# Designing a nanobody against auxin-induced protein 15A

A loop phenylalanine, set between a glycine and an aspartate, is the most distinctive residue of this site on auxin-induced protein 15A from cotton (Gossypium). All structures and binding outcomes here come from computation rather than experiment.

Target sequence: MSYDDEEGLPLDVPKGHFVVYVGENRSRYIVPISFLSRPEFQSLLHQAEEEFGFDHERGLTIPCEEVVFQSLTSMLR

Starting nanobody: QVQLVESGGGLVQAGDSLRLSCAASGRTSSVNYMAWFRQAPGKEREFVAAISSSDGSTYYADSVRGRFTISKDNAKNTVNLRMNSLKSEDTAIYYCAALKIPLPVLLREPELYNYWGQGTQVTVSS

A model of the two together, with the target as the first chain:
Amino acid sequence: MSYDDEEGLPLDVPKGHFVVYVGENRSRYIVPISFLSRPEFQSLLHQAEEEFGFDHERGLTIPCEEVVFQSLTSMLR
Amino acid sequence: QVQLVESGGGLVQAGDSLRLSCAASGRTSSVNYMAWFRQAPGKEREFVAAISSSDGSTYYADSVRGRFTISKDNAKNTVNLRMNSLKSEDTAIYYCAALKIPLPVLLREPELYNYWGQGTQVTVSS
């Protein structure tokens, strides 16, 4: 739907994936939905909820350092 | 399977109110959130409001907070969106959606929603 439509923004998100933003620079990452079952990733989502609550105005923000996120997600693959 | 059917859309003037309804049927016990999204021409589908099936907590996009109210009727298995003080920028197709994941931080992510209705058009003329 909105992610597969011909919208003005170039959202190239494959099926079975979603977008998160990481760190102070809010760097954009596309992650597979399968990560939602992984305890390590769930921990990051709980941190996001604790820090930002529901108020993710411009997408889901993960408050960890970008290099930590990259290391964690590499391990989950 | 869960089926969702929206109703209540239409053409109204700015400042008017509308009430959308979403009838849910099927295996609704597995659903943790019911939500409304909307999509205007040329825009991404955006989150509007959600309500928790377990405790009735409500969640709103900033653009509608204070004007829209989401509620549910457990006896009729329906979710309603009362839209007050409508503006031309509220013009969109409104979609009802259901999410099985019990994490409210994910409510704004449309690709994570498991079930969707067909949509109902709301047009607000100035």
């Amino acid at each position: 739907m909105s992610y597969d439509d011909e919208e003005g923004l170039p959202l190239d998100v494959p099926k079975g994936h979603f977008v998160v933003y990481v760190g102070e620079n809010r760097s954009r990452y596309i992650v597979p939905i399968s990560f939602l079952s992984r305890p390590e990733f769930q921990s990051l989502l709980h941190q996001a909820e604790e820090e930002f609550g529901f108020d993710h105005e411009r997408g889901l923000t993960i408050p960890c350092e970008e290099v930590v996120f990259q290391s964690l997600t590499s391990m989950l693959r | 399977q869960v089926q969702l059917v929206e109703s209540g859309g239409g053409l109204v003037q700015a400042g008017d109110s509308l009430r959308l309804s979403c009838a849910a049927s099927g295996r609704t016990s597995s659903v943790n959130y019911m939500a409304w999204f909307r999509q205007a021409p040329g825009k991404e589908r955006e989150f509007v409001a959600a309500i928790s099936s377990s405790d009735g907590s409500t969640y709103y996009a900033d653009s509608v907070r204070g004007r829209f109210t989401i509620s549910k009727d457990n006896a009729k298995n329906t979710v309603n969106l009362r839209m007050n003080s409508l503006k031309s920028e509220d013009t969109a197709i409104y979609y009802c959606a259901a999410l099985k994941i019990p994490l409210p931080v994910l409510l704004r992510e449309p690709e994570l929603y498991n079930y969707w209705g067909q949509g109902t058009q709301v047009t607000v003329s100035s």

Residues are numbered sequentially along each chain, not by an antibody scheme. The starting nanobody has no reliable pose on the target. Each round changes the incumbent, the best design so far.

## Round 1

Changing glutamate 111 to glutamine and leucine 112 to valine, both in CDR3, improves predicted binding over the start. A pose emerges in which Gln111 rests on the target's Leu9 and Phe18 and hydrogen-bonds to its His17 backbone, while Val112 meets target Phe18 and Leu36. Removing a charge beside nonpolar residues may help, though neither change is tested alone. Both carry forward.

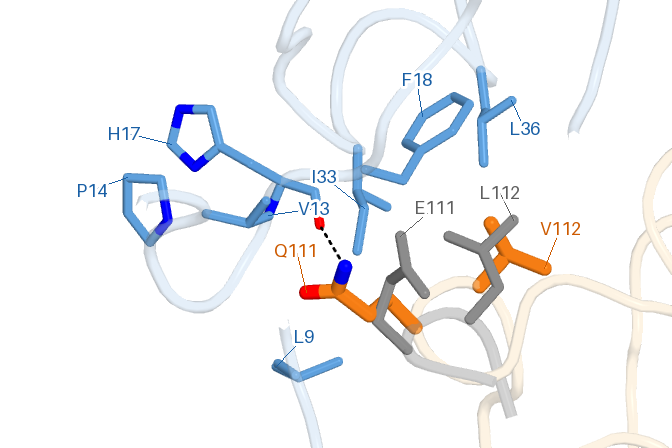
Glutamate 111 to glutamine and leucine 112 to valine (old side chains gray, new orange), with target Leu9, His17, Phe18 and Leu36 in blue. Here and below, any dashes link polar atoms that lie close in one sampled model; some don't hold up in repeat predictions, and the text doesn't count them.

## Round 2

With isoleucine 101 to tryptophan and valine 105 to leucine in CDR3, predicted binding is weaker than the incumbent's. Ile101 lies against target Leu36, and Val105 against target His56 and Leu60, but the variant cannot be placed reliably. Either larger side chain might crowd the interface.

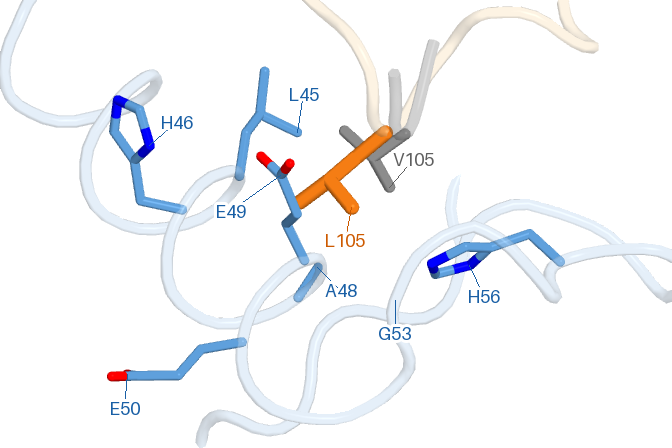
Valine 105 to leucine, overlaid on the earlier pose, near target Leu45, Glu49 and His56.

## Round 3

The binder bearing leucine 103 to valine and leucine 107 to phenylalanine is predicted to engage less tightly than the incumbent. These CDR3 leucines touch target Leu45 and Phe54 respectively, and the variant has no dependable pose. Both replacements remain hydrophobic, which suggests a problem of shape.

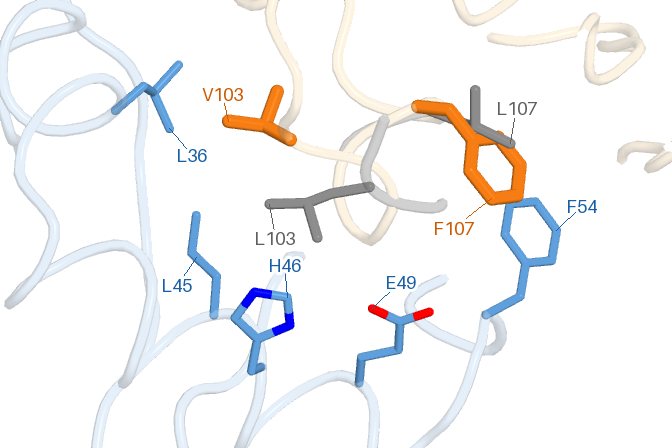
Leucine 103 to valine and leucine 107 to phenylalanine, overlaid on the earlier pose, near target Leu45 and Phe54.

## Round 4

For tyrosine 59 to tryptophan with isoleucine 101 to glycine, computed binding strength shrinks. In CDR2, either ring at 59 sits on target Phe54, whereas Gly101 gives up the contact with target Leu36. The missing side chain is the likelier cause.

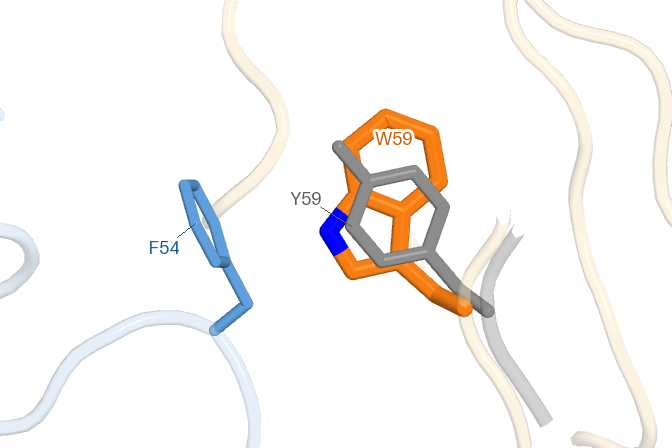
Tyrosine 59 to tryptophan beside target Phe54.

## Round 5

In predicted binding, tyrosine 59 to arginine with proline 104 to alanine is neither a gain nor a loss. Arg59 still leans on target Phe54. In CDR3, Ala104 replaces proline's packing against target Glu49 with a backbone hydrogen bond, and binder Gln111 gains a hydrogen bond to the target's Gly16 backbone. The incumbent stays.

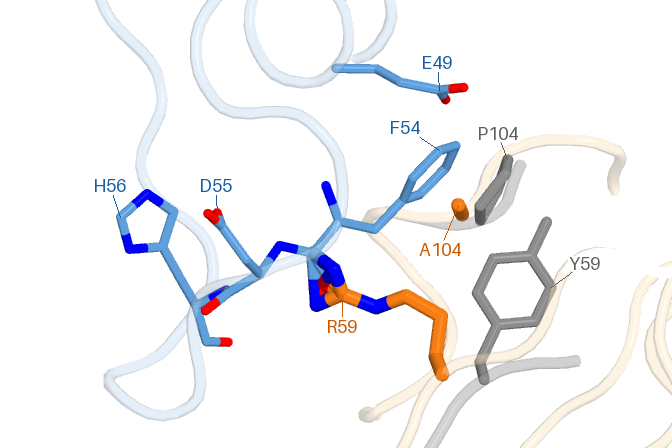
Proline 104 to alanine and tyrosine 59 to arginine, with target Glu49 and Phe54.

## Round 6

With tyrosine 59 to histidine and valine 112 to serine, modelled binding is on par with the incumbent's. His59 loses target Phe54, and the small, polar Ser112 leaves target Phe18 and only grazes Leu36. The pose differs, and these contacts do not explain the tie. Neither change is kept.

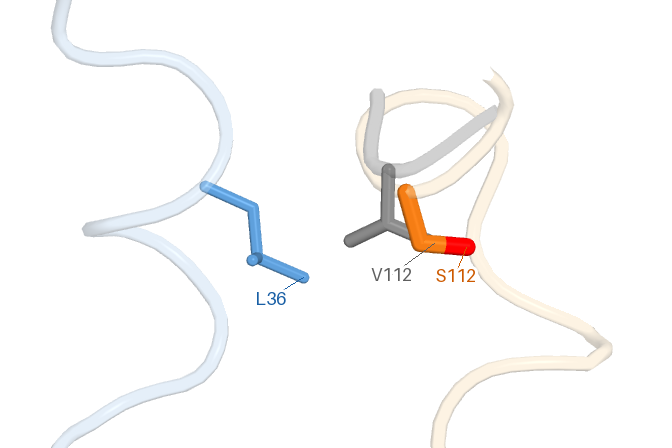
Valine 112 to serine near target Leu36, with the old binder overlaid on the new pose.

## Round 7

The binder bearing isoleucine 101 to phenylalanine and leucine 103 to phenylalanine is predicted to engage far more tightly than the incumbent. Phe101 keeps target Leu36 and adds Ile33, while Phe103 extends from target Leu45 to Gln42 and His46. Binder Val105 also picks up target Ala48 and Glu49. The broad rings probably cover this helical surface better than branched chains do. Both changes enter the incumbent.

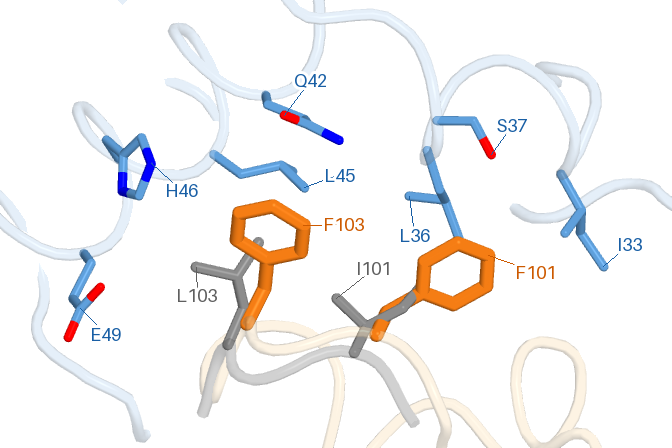
Isoleucine 101 and leucine 103 to phenylalanine, with target Ile33, Leu36, Gln42, Leu45 and His46.

## Round 8

For tyrosine 59 to methionine, predicted binding strength holds steady. Met59 keeps target Phe54 and adds Asp55, and binder Trp116 reaches target Tyr3. Possibly offsetting this, the binder's Val105 and Arg108 lose target Ala48 and His56 respectively. The incumbent keeps its tyrosine.

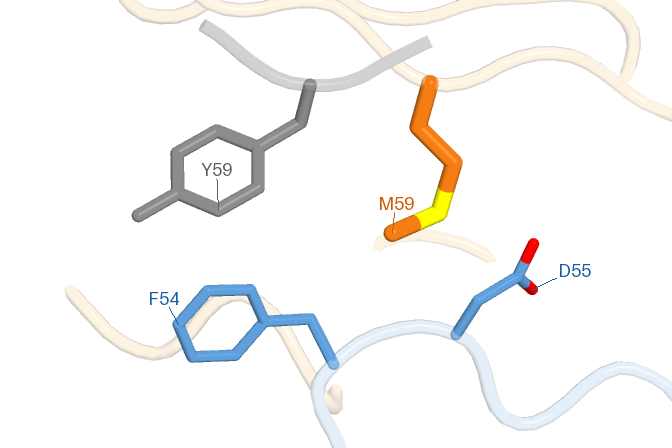
Tyrosine 59 to methionine beside target Phe54 and Asp55.

## Round 9

Phenylalanine 101 to tryptophan neither raises nor lowers predicted binding. The larger ring stays on target Leu36 and trades target Ile33 for Ser37. There appears to be room for extra bulk but no reward for it, and Phe101 remains.

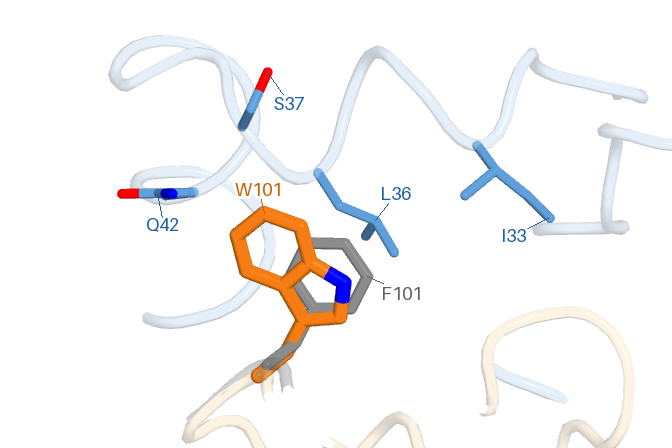
Phenylalanine 101 to tryptophan, with target Ile33, Leu36 and Ser37.

## Round 10

With glutamate 109 to isoleucine in CDR3, predicted binding is stronger than the incumbent's. The glutamate only brushes target Val19, Gly59 and Leu60, whereas isoleucine settles against target Phe18 and Leu60. A hydrocarbon side chain plausibly suits this oily patch better than a carboxylate, which prefers water. Elsewhere, binder Arg65 gains a salt bridge to target Asp55, and binder Val105 loses target Ala48. The change is kept.

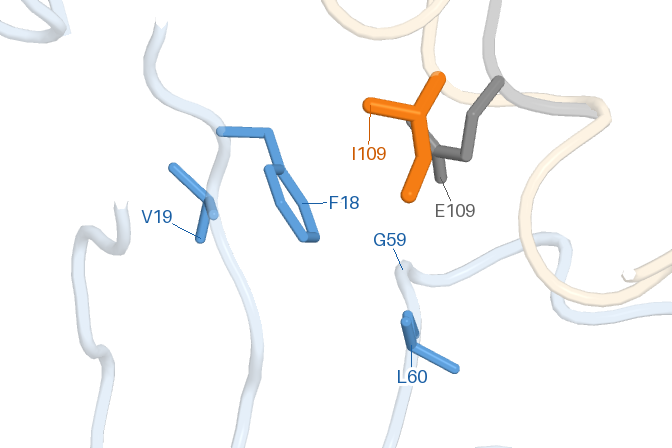
Glutamate 109 to isoleucine, with target Phe18, Val19, Gly59 and Leu60.

## Round 11

Given tyrosine 59 to methionine again, the binder is predicted to engage more tightly than the incumbent. As before, Met59 holds target Phe54 and adds Asp55. Binder Glu44 gains target Pro10, and binder Val105 gains target Phe54. Binder Asp62 is no longer close to the like charge of target Asp55 and stops packing against Glu57, while binder Phe101 loses target Ile33.

Only the change at 109 separates this from round 8, so methionine's value seems to depend on its background, perhaps through eased repulsion. Met59 carries forward.

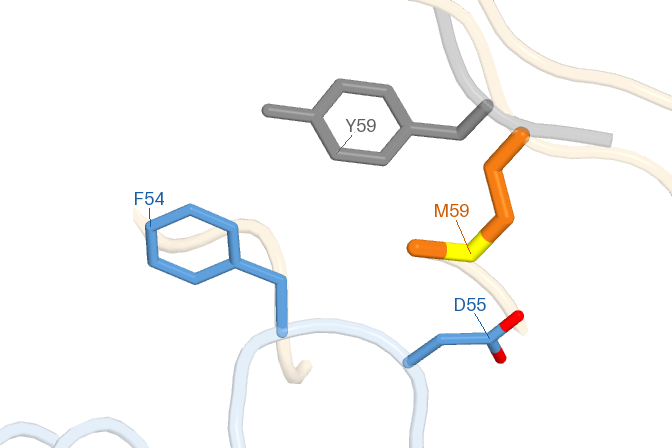
Tyrosine 59 to methionine, with target Phe54 and Asp55.

## Round 12

For leucine 106 to tyrosine in CDR3, computed binding strength shrinks sharply. Leu106 rests against target Leu36, and with tyrosine the binder has no credible pose. A larger ring with a polar tip may not fit this nonpolar spot.

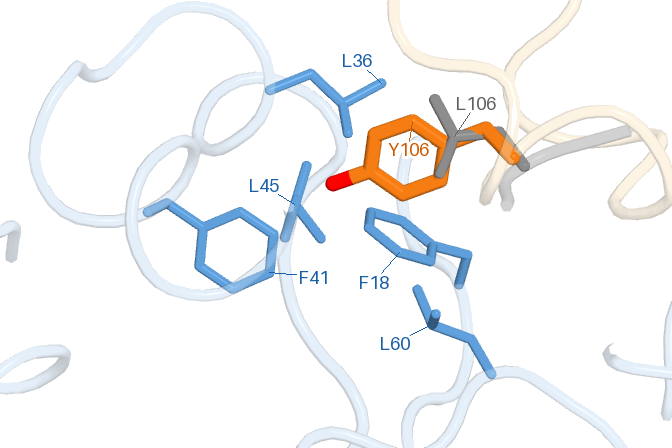
Leucine 106 to tyrosine, with target Phe18, Leu36, Phe41, Leu45 and Leu60.

## Round 13

Phenylalanine 101 to glycine with phenylalanine 103 to isoleucine is a large step backward in predicted binding. Gly101 lets go of target Leu36, and Ile103 keeps target Leu45 but loses Gln42 and His46. Binder Asp62 regains target Glu57, apparently too little to make up for the rings.

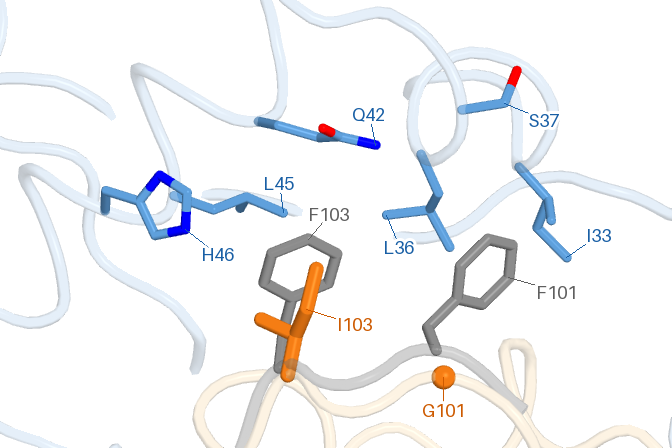
Phenylalanine 101 to glycine and phenylalanine 103 to isoleucine, with target Leu36, Gln42, Leu45 and His46.

## Round 14

With phenylalanine 103 to leucine and proline 104 to alanine, modelled binding is weaker than the incumbent's. Leu103 loses target Gln42 and merely skims Leu45 and His46, and binder Val105 comes off target Leu45. Position 104 now touches target Phe54 as either proline or alanine, so the lost ring is the more probable cause.

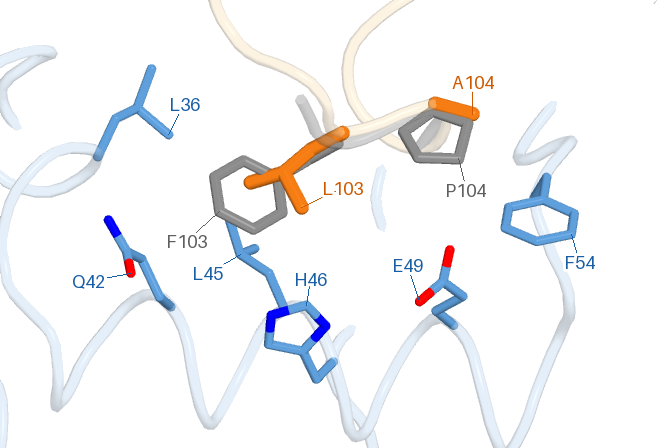
Phenylalanine 103 to leucine and proline 104 to alanine, with target Gln42, Leu45, His46 and Phe54.

## Round 15

The binder bearing glutamine 111 to tryptophan is predicted to engage far less tightly than the incumbent. Gln111 by now makes only light contact with target Leu9, Pro10, His17, Phe18 and Ile33, whereas tryptophan presses on target Leu9, Pro10, Val13, Phe18 and Val19. Binder Phe101 regains target Ile33, and binder Glu44 loses target Pro10. The contacts do not explain so large a drop.

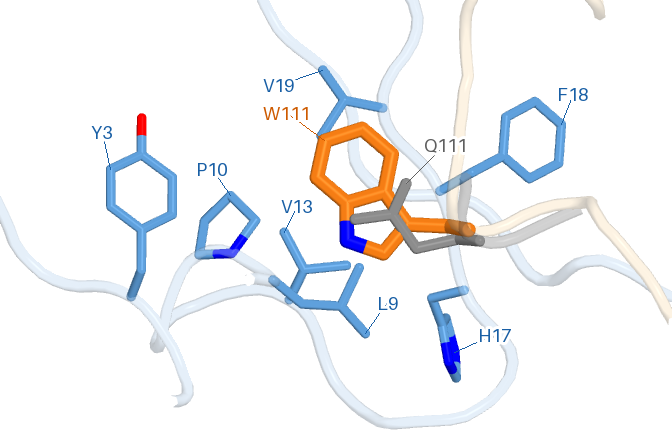
Glutamine 111 to tryptophan, with target Leu9, Pro10, Val13, Phe18 and Val19.

## Round 16

For phenylalanine 101 to tryptophan with phenylalanine 103 to isoleucine, predicted binding strength falls. Trp101 keeps target Leu36 and adds Ser37, but Ile103 again holds only target Leu45. The binder's Arg45 and Asp62 gain target Tyr3 and Glu57 respectively. Since Trp101 is neutral in round 9, position 103 probably accounts for the loss. The drop is milder than in round 13, suggesting that a ring at 101 serves better than glycine.

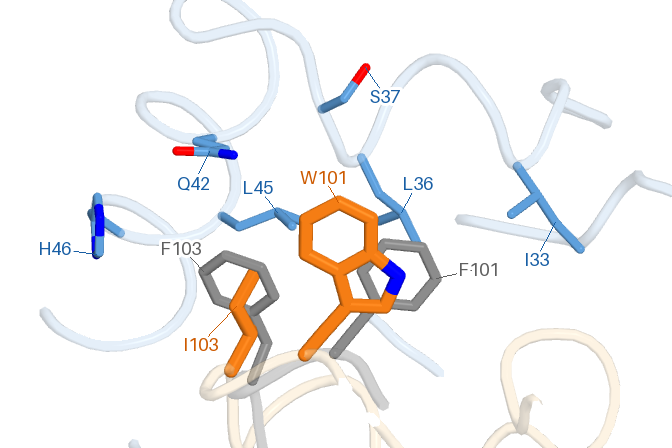
Phenylalanine 101 to tryptophan and phenylalanine 103 to isoleucine, with target Leu36, Ser37 and Leu45.

## The final design

The best design is that of round 11, with a confidently modelled interface and far stronger predicted binding than the start. It carries Met59, Phe101, Phe103, Ile109, Gln111 and Val112.

Final sequence: QVQLVESGGGLVQAGDSLRLSCAASGRTSSVNYMAWFRQAPGKEREFVAAISSSDGSTMYADSVRGRFTISKDNAKNTVNLRMNSLKSEDTAIYYCAALKFPFPVLLRIPQVYNYWGQGTQVTVSS

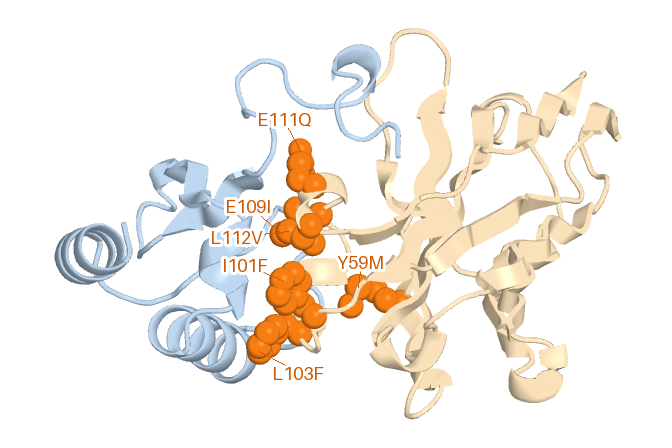
The whole final complex, target pale blue and binder pale orange, with side chains that differ from the start as orange spheres.

## What this target wants

The predictions favor a largely hydrophobic CDR3, with an aromatic ring at 101 on target Leu36 and phenylalanine at 103 across target Gln42, Leu45 and His46. Aliphatic side chains at 106, 109 and 112 cover the target's Phe18, Leu36 and Leu60, while binder Val105 spans the target's Leu45 helix and Phe54 loop.

Around this core, binder Arg108 forms a salt bridge with target Asp55, and framework Glu44 and Arg45 meet the target around Gly8. Methionine at 59, against target Phe54 and Asp55, is favored once Ile109 is present.

The predictions disfavor glutamate at 109, tyrosine at 106 and tryptophan at 111. On the evidence of paired changes, they also disfavor glycine at 101 and smaller aliphatic residues at 103.